# Mutations of a minibinder against a nuclear transport factor 2 family protein

The starting design is a 74-residue minibinder that lays two helices across the strands of its target, a nuclear transport factor 2 family protein from Alphaproteobacteria. All structures and outcomes here are computational: a prediction, not an assay, decides each comparison.

Target sequence: MMSQKELRDFFFDVLEGRDTSGFEASVHEDFIYIRETEMFTRDEFRDEVLSEFVNGTMVSSDLRVVFENEKVIILDANVTRGEAYVKITLCCMKKDGQLWRQMMTLDEIPRA

Starting design: RRRDRPDDLDPEERREFKRELGDLFDDFMDKLMGKIDRYLREGRISRRQARRLERLLRDIEDKEMRKVVEELPD

Co-folded model of the target and the binder:
Amino acid sequence: MMSQKELRDFFFDVLEGRDTSGFEASVHEDFIYIRETEMFTRDEFRDEVLSEFVNGTMVSSDLRVVFENEKVIILDANVTRGEAYVKITLCCMKKDGQLWRQMMTLDEIPRA
Amino acid sequence: RRRDRPDDLDPEERREFKRELGDLFDDFMDKLMGKIDRYLREGRISRRQARRLERLLRDIEDKEMRKVVEELPD
């Protein structure tokens, strides 16, 4: 049976390692991701969002955990997608030890 | 840095962190709600979609984010 995995490891595995093998254990069945005005179901998150990190369409750097406890994980990172270079902040509420309600905001980063 | 001292915050540091987390959540909500309102005005999302997003976000704020802040020690 699968052991419980630290949720921060999932983010580092995906964003830095391009490894989504932790998806089933880490992401709640009722997961919703709100990226600005886009909503993604659990399956859409896997197929449309995580895939962009895996295939290199999105490249992150300086991923760090801002805060984590039993109820929430907050991270930020710098992300490049094409010509866009932004700082993202991810906030995800947990349920049953899994990612349950994730939100993202972004700020532009000065190029130089 | 903060990961090096989460369990060792003194009372003043805990209160300041609590305020900072609340401000972060408020900023999240302001940005998301503002973008929803703009996209609705611009016709990029429907009124139904905007209400669905706003309901979900308000539920998260009221039922989850507020609890996270309230459950942190003063």

On the binder's first helix, L24, F25, F28 and L32 cover a largely nonpolar surface that includes target I74, C91, M93 and M103. On the second, L53, L56, L57, I60 and M65 share part of that surface and extend the coverage to target I32, I34 and M39. Around them, binder K31, K35 and E71 form salt bridges with target D107, E36 and K71, respectively.

Each variant is made from, and compared with, the best design so far, called the template. Initially this is the starting design.

## L to I at position 56

Binder L56, on the second helix, rests against target I32 and I34. Mutating it to isoleucine leaves predicted binding about unchanged, and the template is kept. I56 touches target I34 and M39, and binder L53 gains contact with I34, which may offset the loss of I32.

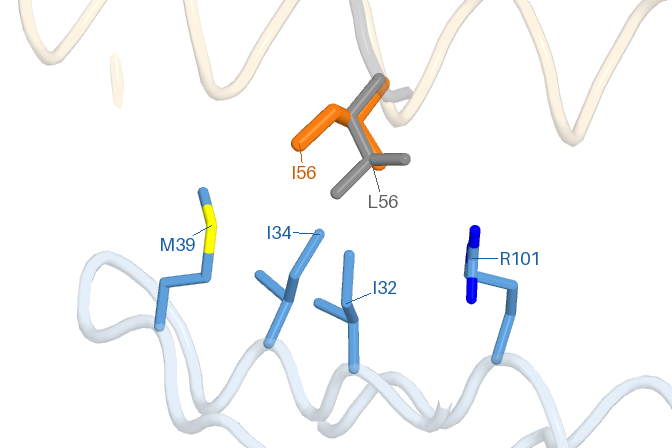
L to I at position 56, with the old side chain in gray, the new one in orange, and target I32, I34, M39 and R101 in blue. Throughout, dashed lines are the polar contacts of just the one model drawn; the discussion ignores those that don't recur across predictions.

## E to K at position 71

Binder E71, late in the second helix, forms a salt bridge with target K71. Benchmarked against the template, the lysine variant ranks far lower for predicted binding. It cannot be placed reliably on the target, plausibly because an attraction has become a repulsion between two positive charges.

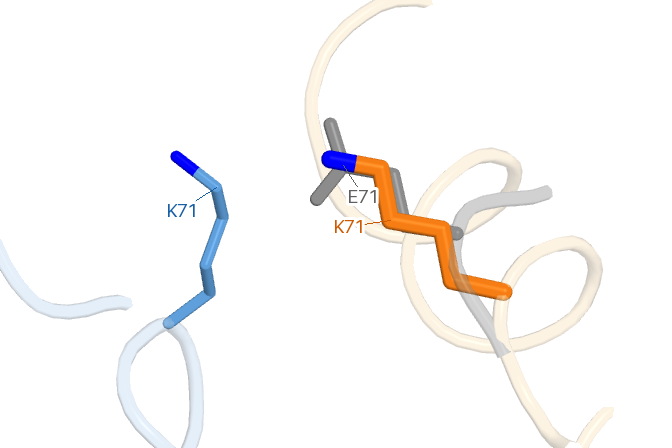
E to K at binder position 71, shown with target K71.

## F to L at position 25

Binder F25, on the first helix, lies over target I74, C91 and M93. With leucine there, the modelled grip on the target loosens sharply, and no dependable bound arrangement emerges. Leucine is still hydrophobic, so the size or flat shape of the ring probably matters.

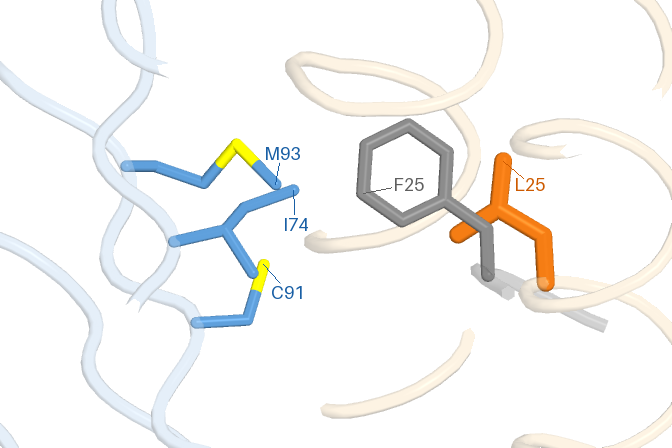
F to L at position 25, overlaid on the template's pose, with target I74, C91 and M93.

## L to E at position 24

The neighbouring binder residue, L24, touches target I74. I'd call its mutation to glutamate a heavy loser for predicted binding. The binder's placement becomes uncertain, and a likely cause is the cost of drawing a charged group out of water and against a nonpolar side chain.

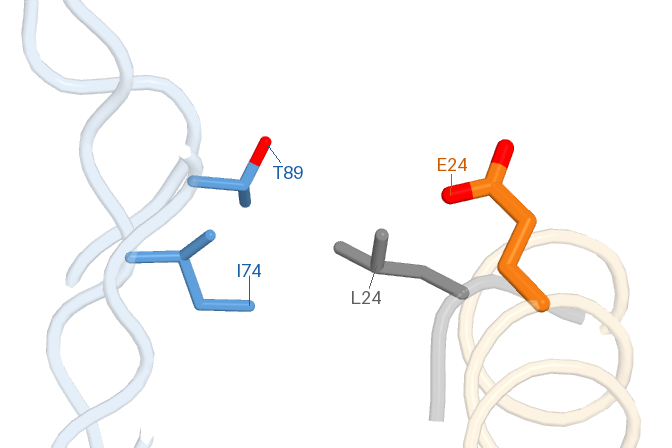
L to E at position 24, overlaid on the template's pose, with target I74 and T89.

## F to M at position 25

Methionine replaces the ring of binder F25, which meets target I74, C91 and M93. Predicted binding suffers greatly, and the complex has no well-defined geometry. As with leucine, a nonpolar chain seems unable to stand in for a rigid aromatic face.

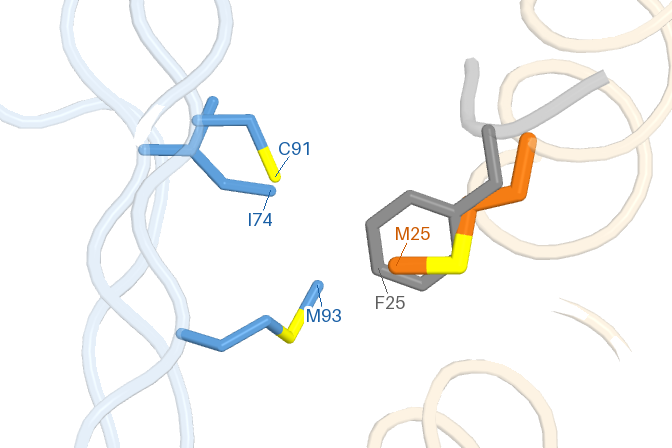
F to M at position 25, overlaid on the template's pose, with target I74, C91 and M93.

## K to Y at position 35

Binder K35, on the first helix, lies along target loop residues E36 and T37 and forms a salt bridge with E36. Mutation to tyrosine is predicted to weaken binding severely. No reliable structure shows why, but tyrosine removes the positive charge and may be too bulky beside the loop.

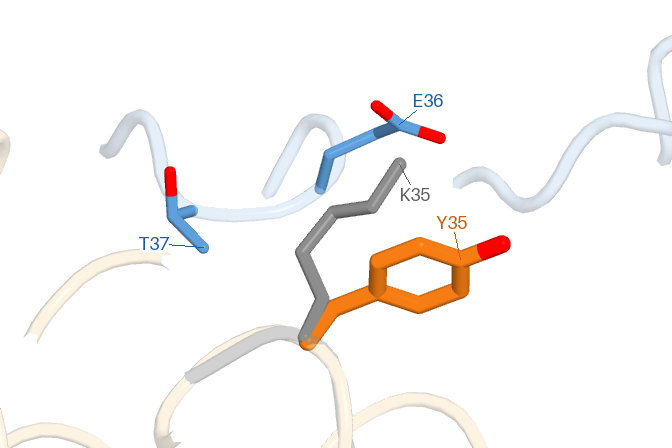
K to Y at position 35, overlaid on the template's pose, with target E36 and T37.

## Y to D at position 39

One helical turn further on, binder Y39 leans on target T37. Compared with the template, the aspartate variant ranks far higher for predicted binding and becomes the new template.

D39 keeps the contact and adds a hydrogen bond to T37. Binder I36 and I45 now reach T37 as well, although binder K35 loses its salt bridge with target E36. A short hydrogen-bond acceptor probably suits the threonine and lets the loop settle closer than the large ring allows.

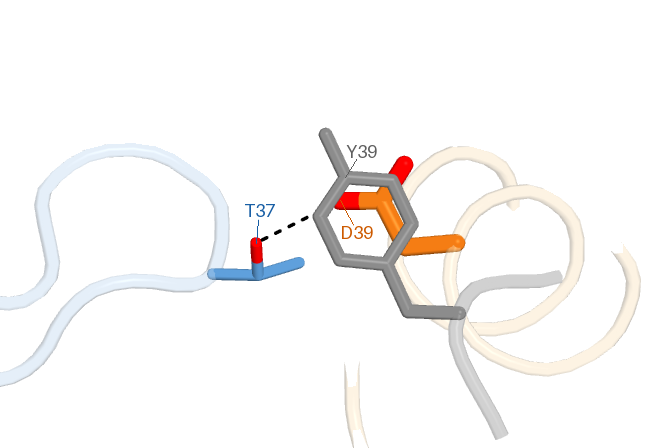
Y to D at position 39, shown with target T37.

## E to F at position 64

In the template, which now carries D39, E64 on the second helix contacts target M93 and W100. The computed grip of the phenylalanine variant loosens drastically, leaving its position on the target unresolved. Although both neighbours are hydrophobic, the site may need a flexible chain with a polar tip that can reach water.

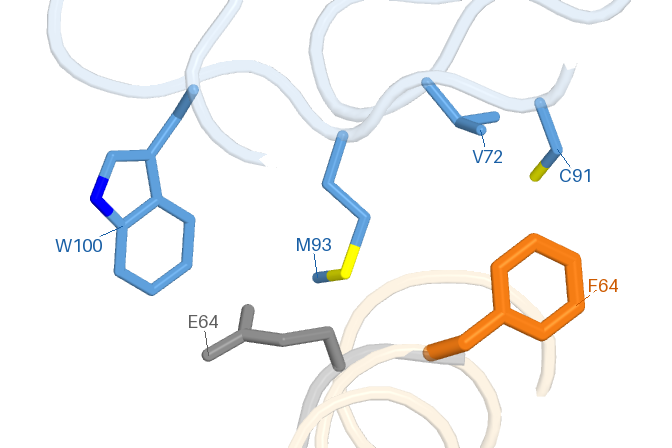
E to F at position 64, shown with target V72, C91, M93 and W100.

## K to M at position 35

Binder K35 still lies against target E36 and T37. I'd call methionine here a loser for predicted binding. M35 only grazes those two residues. Even without a salt bridge in this template, lysine's charge may help near the acidic E36, which would fit the tyrosine result too.

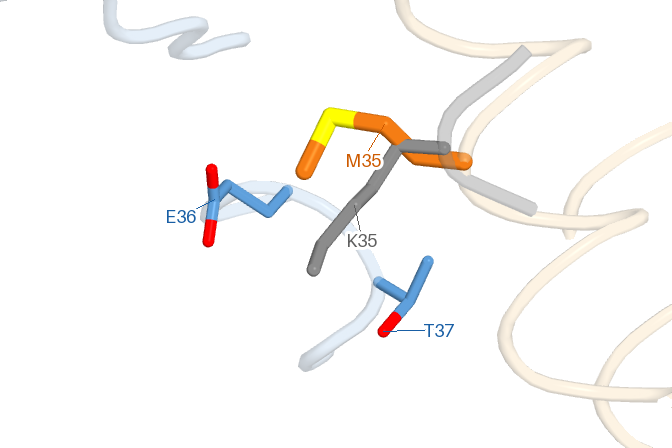
K to M at position 35, shown with target E36 and T37.

## F to W at position 25

Binder F25 now sits against target V72, I74 and C91. With tryptophan in its place, predicted binding suffers badly, and no trustworthy docked arrangement appears. Since a larger ring fares poorly, as do leucine and methionine, the site seems to select for phenylalanine's particular size and shape.

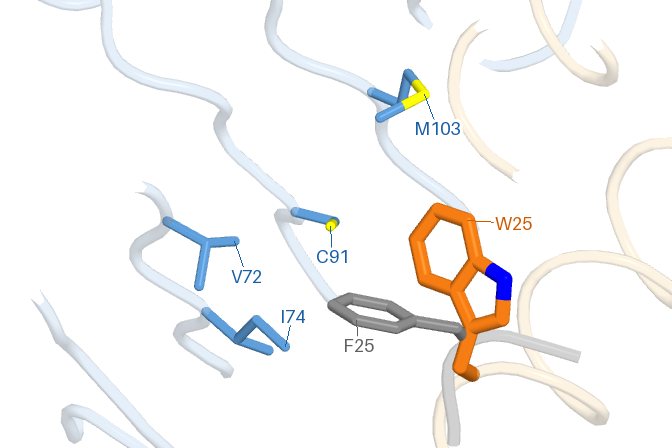
F to W at position 25, shown with target V72, I74, C91 and M103.

## L to V at position 56

Binder L56 contacts target I32 and I34. Shortening it to valine greatly weakens predicted binding. V56 shifts to target I34 and M39, and binder L53 picks up I34, just as in the neutral isoleucine variant. The contacts therefore do not explain the difference; valine's smaller volume or the changed template may contribute.

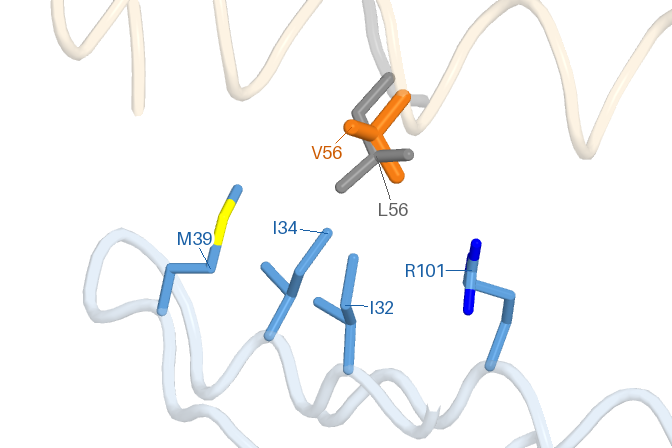
L to V at position 56, shown with target I32, I34, M39 and R101.

## L to K at position 32

Binder L32, on the first helix, nestles among target E36, M103 and T105. Set against the template, the lysine variant ranks far lower for computed binding. K32 touches T105 and forms hydrogen bonds to the backbone of target I34, E36 and M104, but loses M103. Those bonds apparently fail to repay the cost of burying a charge and giving up nonpolar packing.

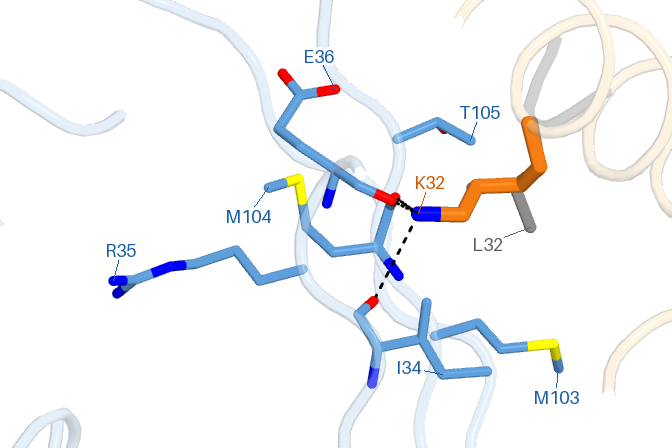
L to K at position 32, shown with target I34, R35, E36, M103, M104 and T105.

## L to Y at position 53

Binder L53, on the second helix, touches target T37 and M39. The predicted grip of the tyrosine variant loosens greatly. Its bound geometry is uncertain, but the larger ring may crowd the area around T37, where binder I36, D39 and I45 also converge.

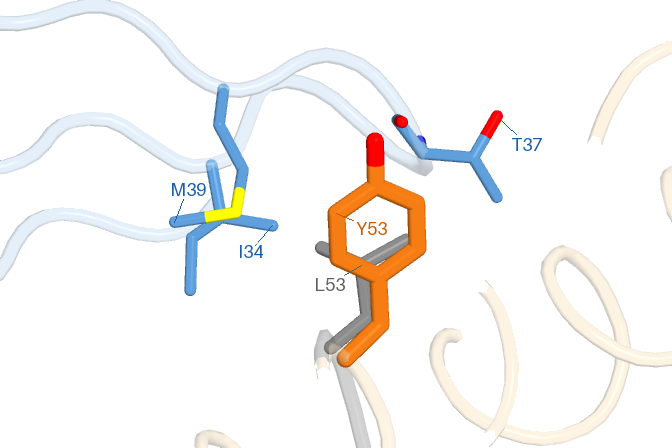
L to Y at position 53, overlaid on the template's pose, with target I34, T37 and M39.

## L to F at position 24

Binder L24 rests on target I74. I'd call phenylalanine here a winner for predicted binding, and it joins D39 in the template. F24 keeps I74 and also reaches target T89, while binder I60 loses contact with target M93. The ring probably covers more of the strand surface, and together with the glutamate result this suggests a preference for nonpolar bulk.

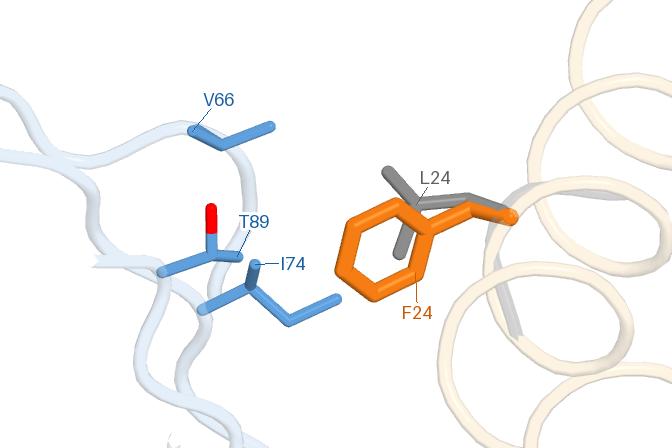
L to F at position 24, shown with target V66, I74 and T89.

## E to Q at position 71

Binder E71 pairs with target K71 but also lies near the like charge of target E70. On mutation to glutamine, predicted binding is essentially unaffected, so the template keeps E71. Q71 still touches target K71, without the salt bridge. Lost attraction and relieved repulsion may cancel, whereas lysine would introduce a repulsion of its own.

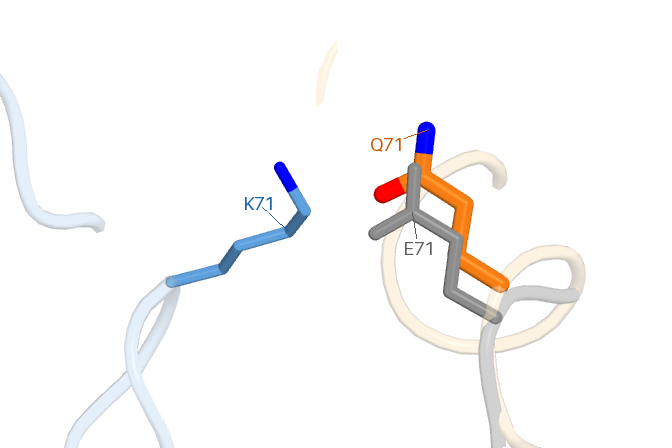
E to Q at binder position 71, shown with target K71.

## L to T at position 21

Binder L21, on the first helix, touches target F67. Threonine leaves modelled binding much as it is and is not carried forward. T21 makes no persistent contact with the target, so this interaction appears dispensable, perhaps because binder F17 also covers F67.

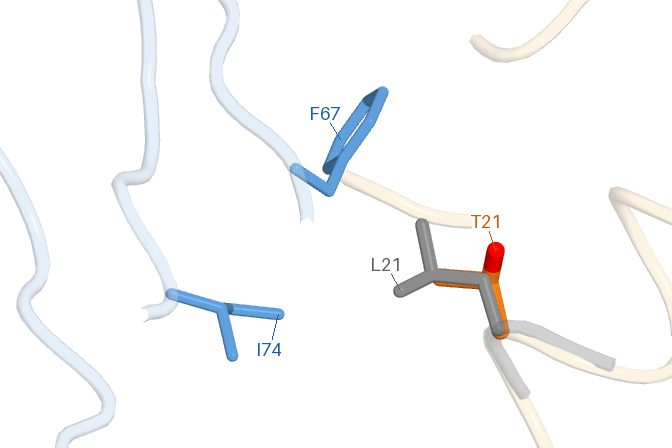
L to T at position 21, shown with target F67 and I74.

## E to R at position 64

Binder E64 lies against target M93 and W100. The arginine variant ranks about equally with the template for predicted binding, and E64 stays. R64 retains both contacts and adds a hydrogen bond to the backbone of target K94, with no evident benefit. Tolerance of either charge, but not of phenylalanine, suggests that a flexible chain with a polar end is what counts.

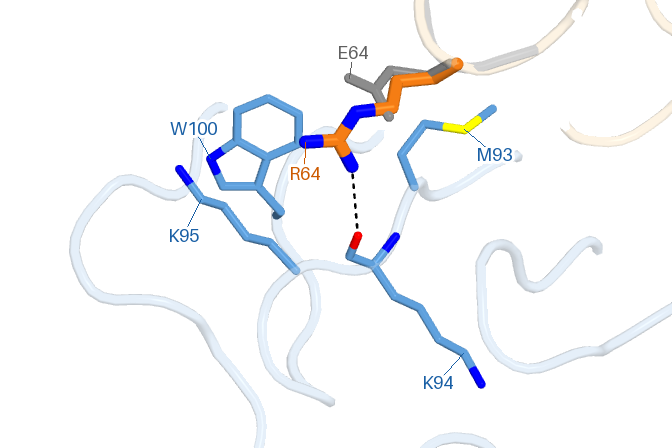
E to R at position 64, shown with target M93, K94, K95 and W100.

## F to I at position 28

Binder F28, on the first helix, spans target T89, C91, M103, M104 and T105. The computed grip of the isoleucine variant loosens, and the template is retained. I28 reaches only C91, and binder F25 loses target I74. The smaller, branched side chain probably cannot bridge the strands as the ring does.

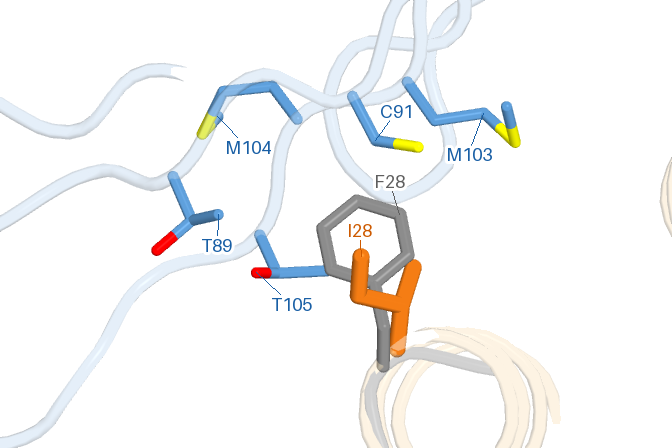
F to I at position 28, shown with target T89, C91, M103, M104 and T105.

## The final design

The best design carries Y to D at position 39 and L to F at position 24. It ranks far above the starting design for predicted binding, and its interface is modelled with confidence.

Final design: RRRDRPDDLDPEERREFKRELGDFFDDFMDKLMGKIDRDLREGRISRRQARRLERLLRDIEDKEMRKVVEELPD

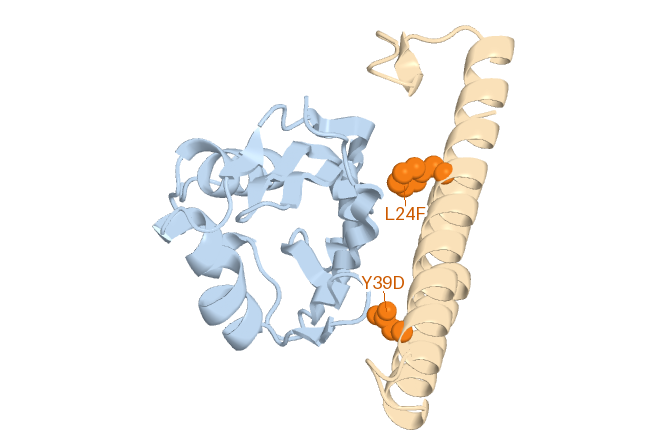
The final complex, with the target in pale blue, the binder in pale orange, and the mutated side chains F24 and D39 as orange spheres.

## What this target wants from a binder

The predictions favor an aromatic cluster over the target's strands, with phenylalanine at binder positions 24, 25 and 28 covering target I74, T89, C91 and M103. They favor leucine beside it at positions 32, 53 and 56, with isoleucine tolerated at 56 in the starting design. At the target's E36 and T37 loop, they prefer lysine at binder position 35 and a short, hydrogen-bonding aspartate at 39, the source of the largest predicted gain.

Other binder positions allow more choice: 21 accepts threonine, 64 takes a flexible side chain of either charge, and 71 takes glutamate or glutamine. The predictions argue against putting charge into the nonpolar contacts at 24 or 32, placing a positive residue opposite target K71, and introducing rings at 35, 53 or 64. They also disfavor shrinking the side chains at 28 or 56, and replacing F25 even with another hydrophobic residue.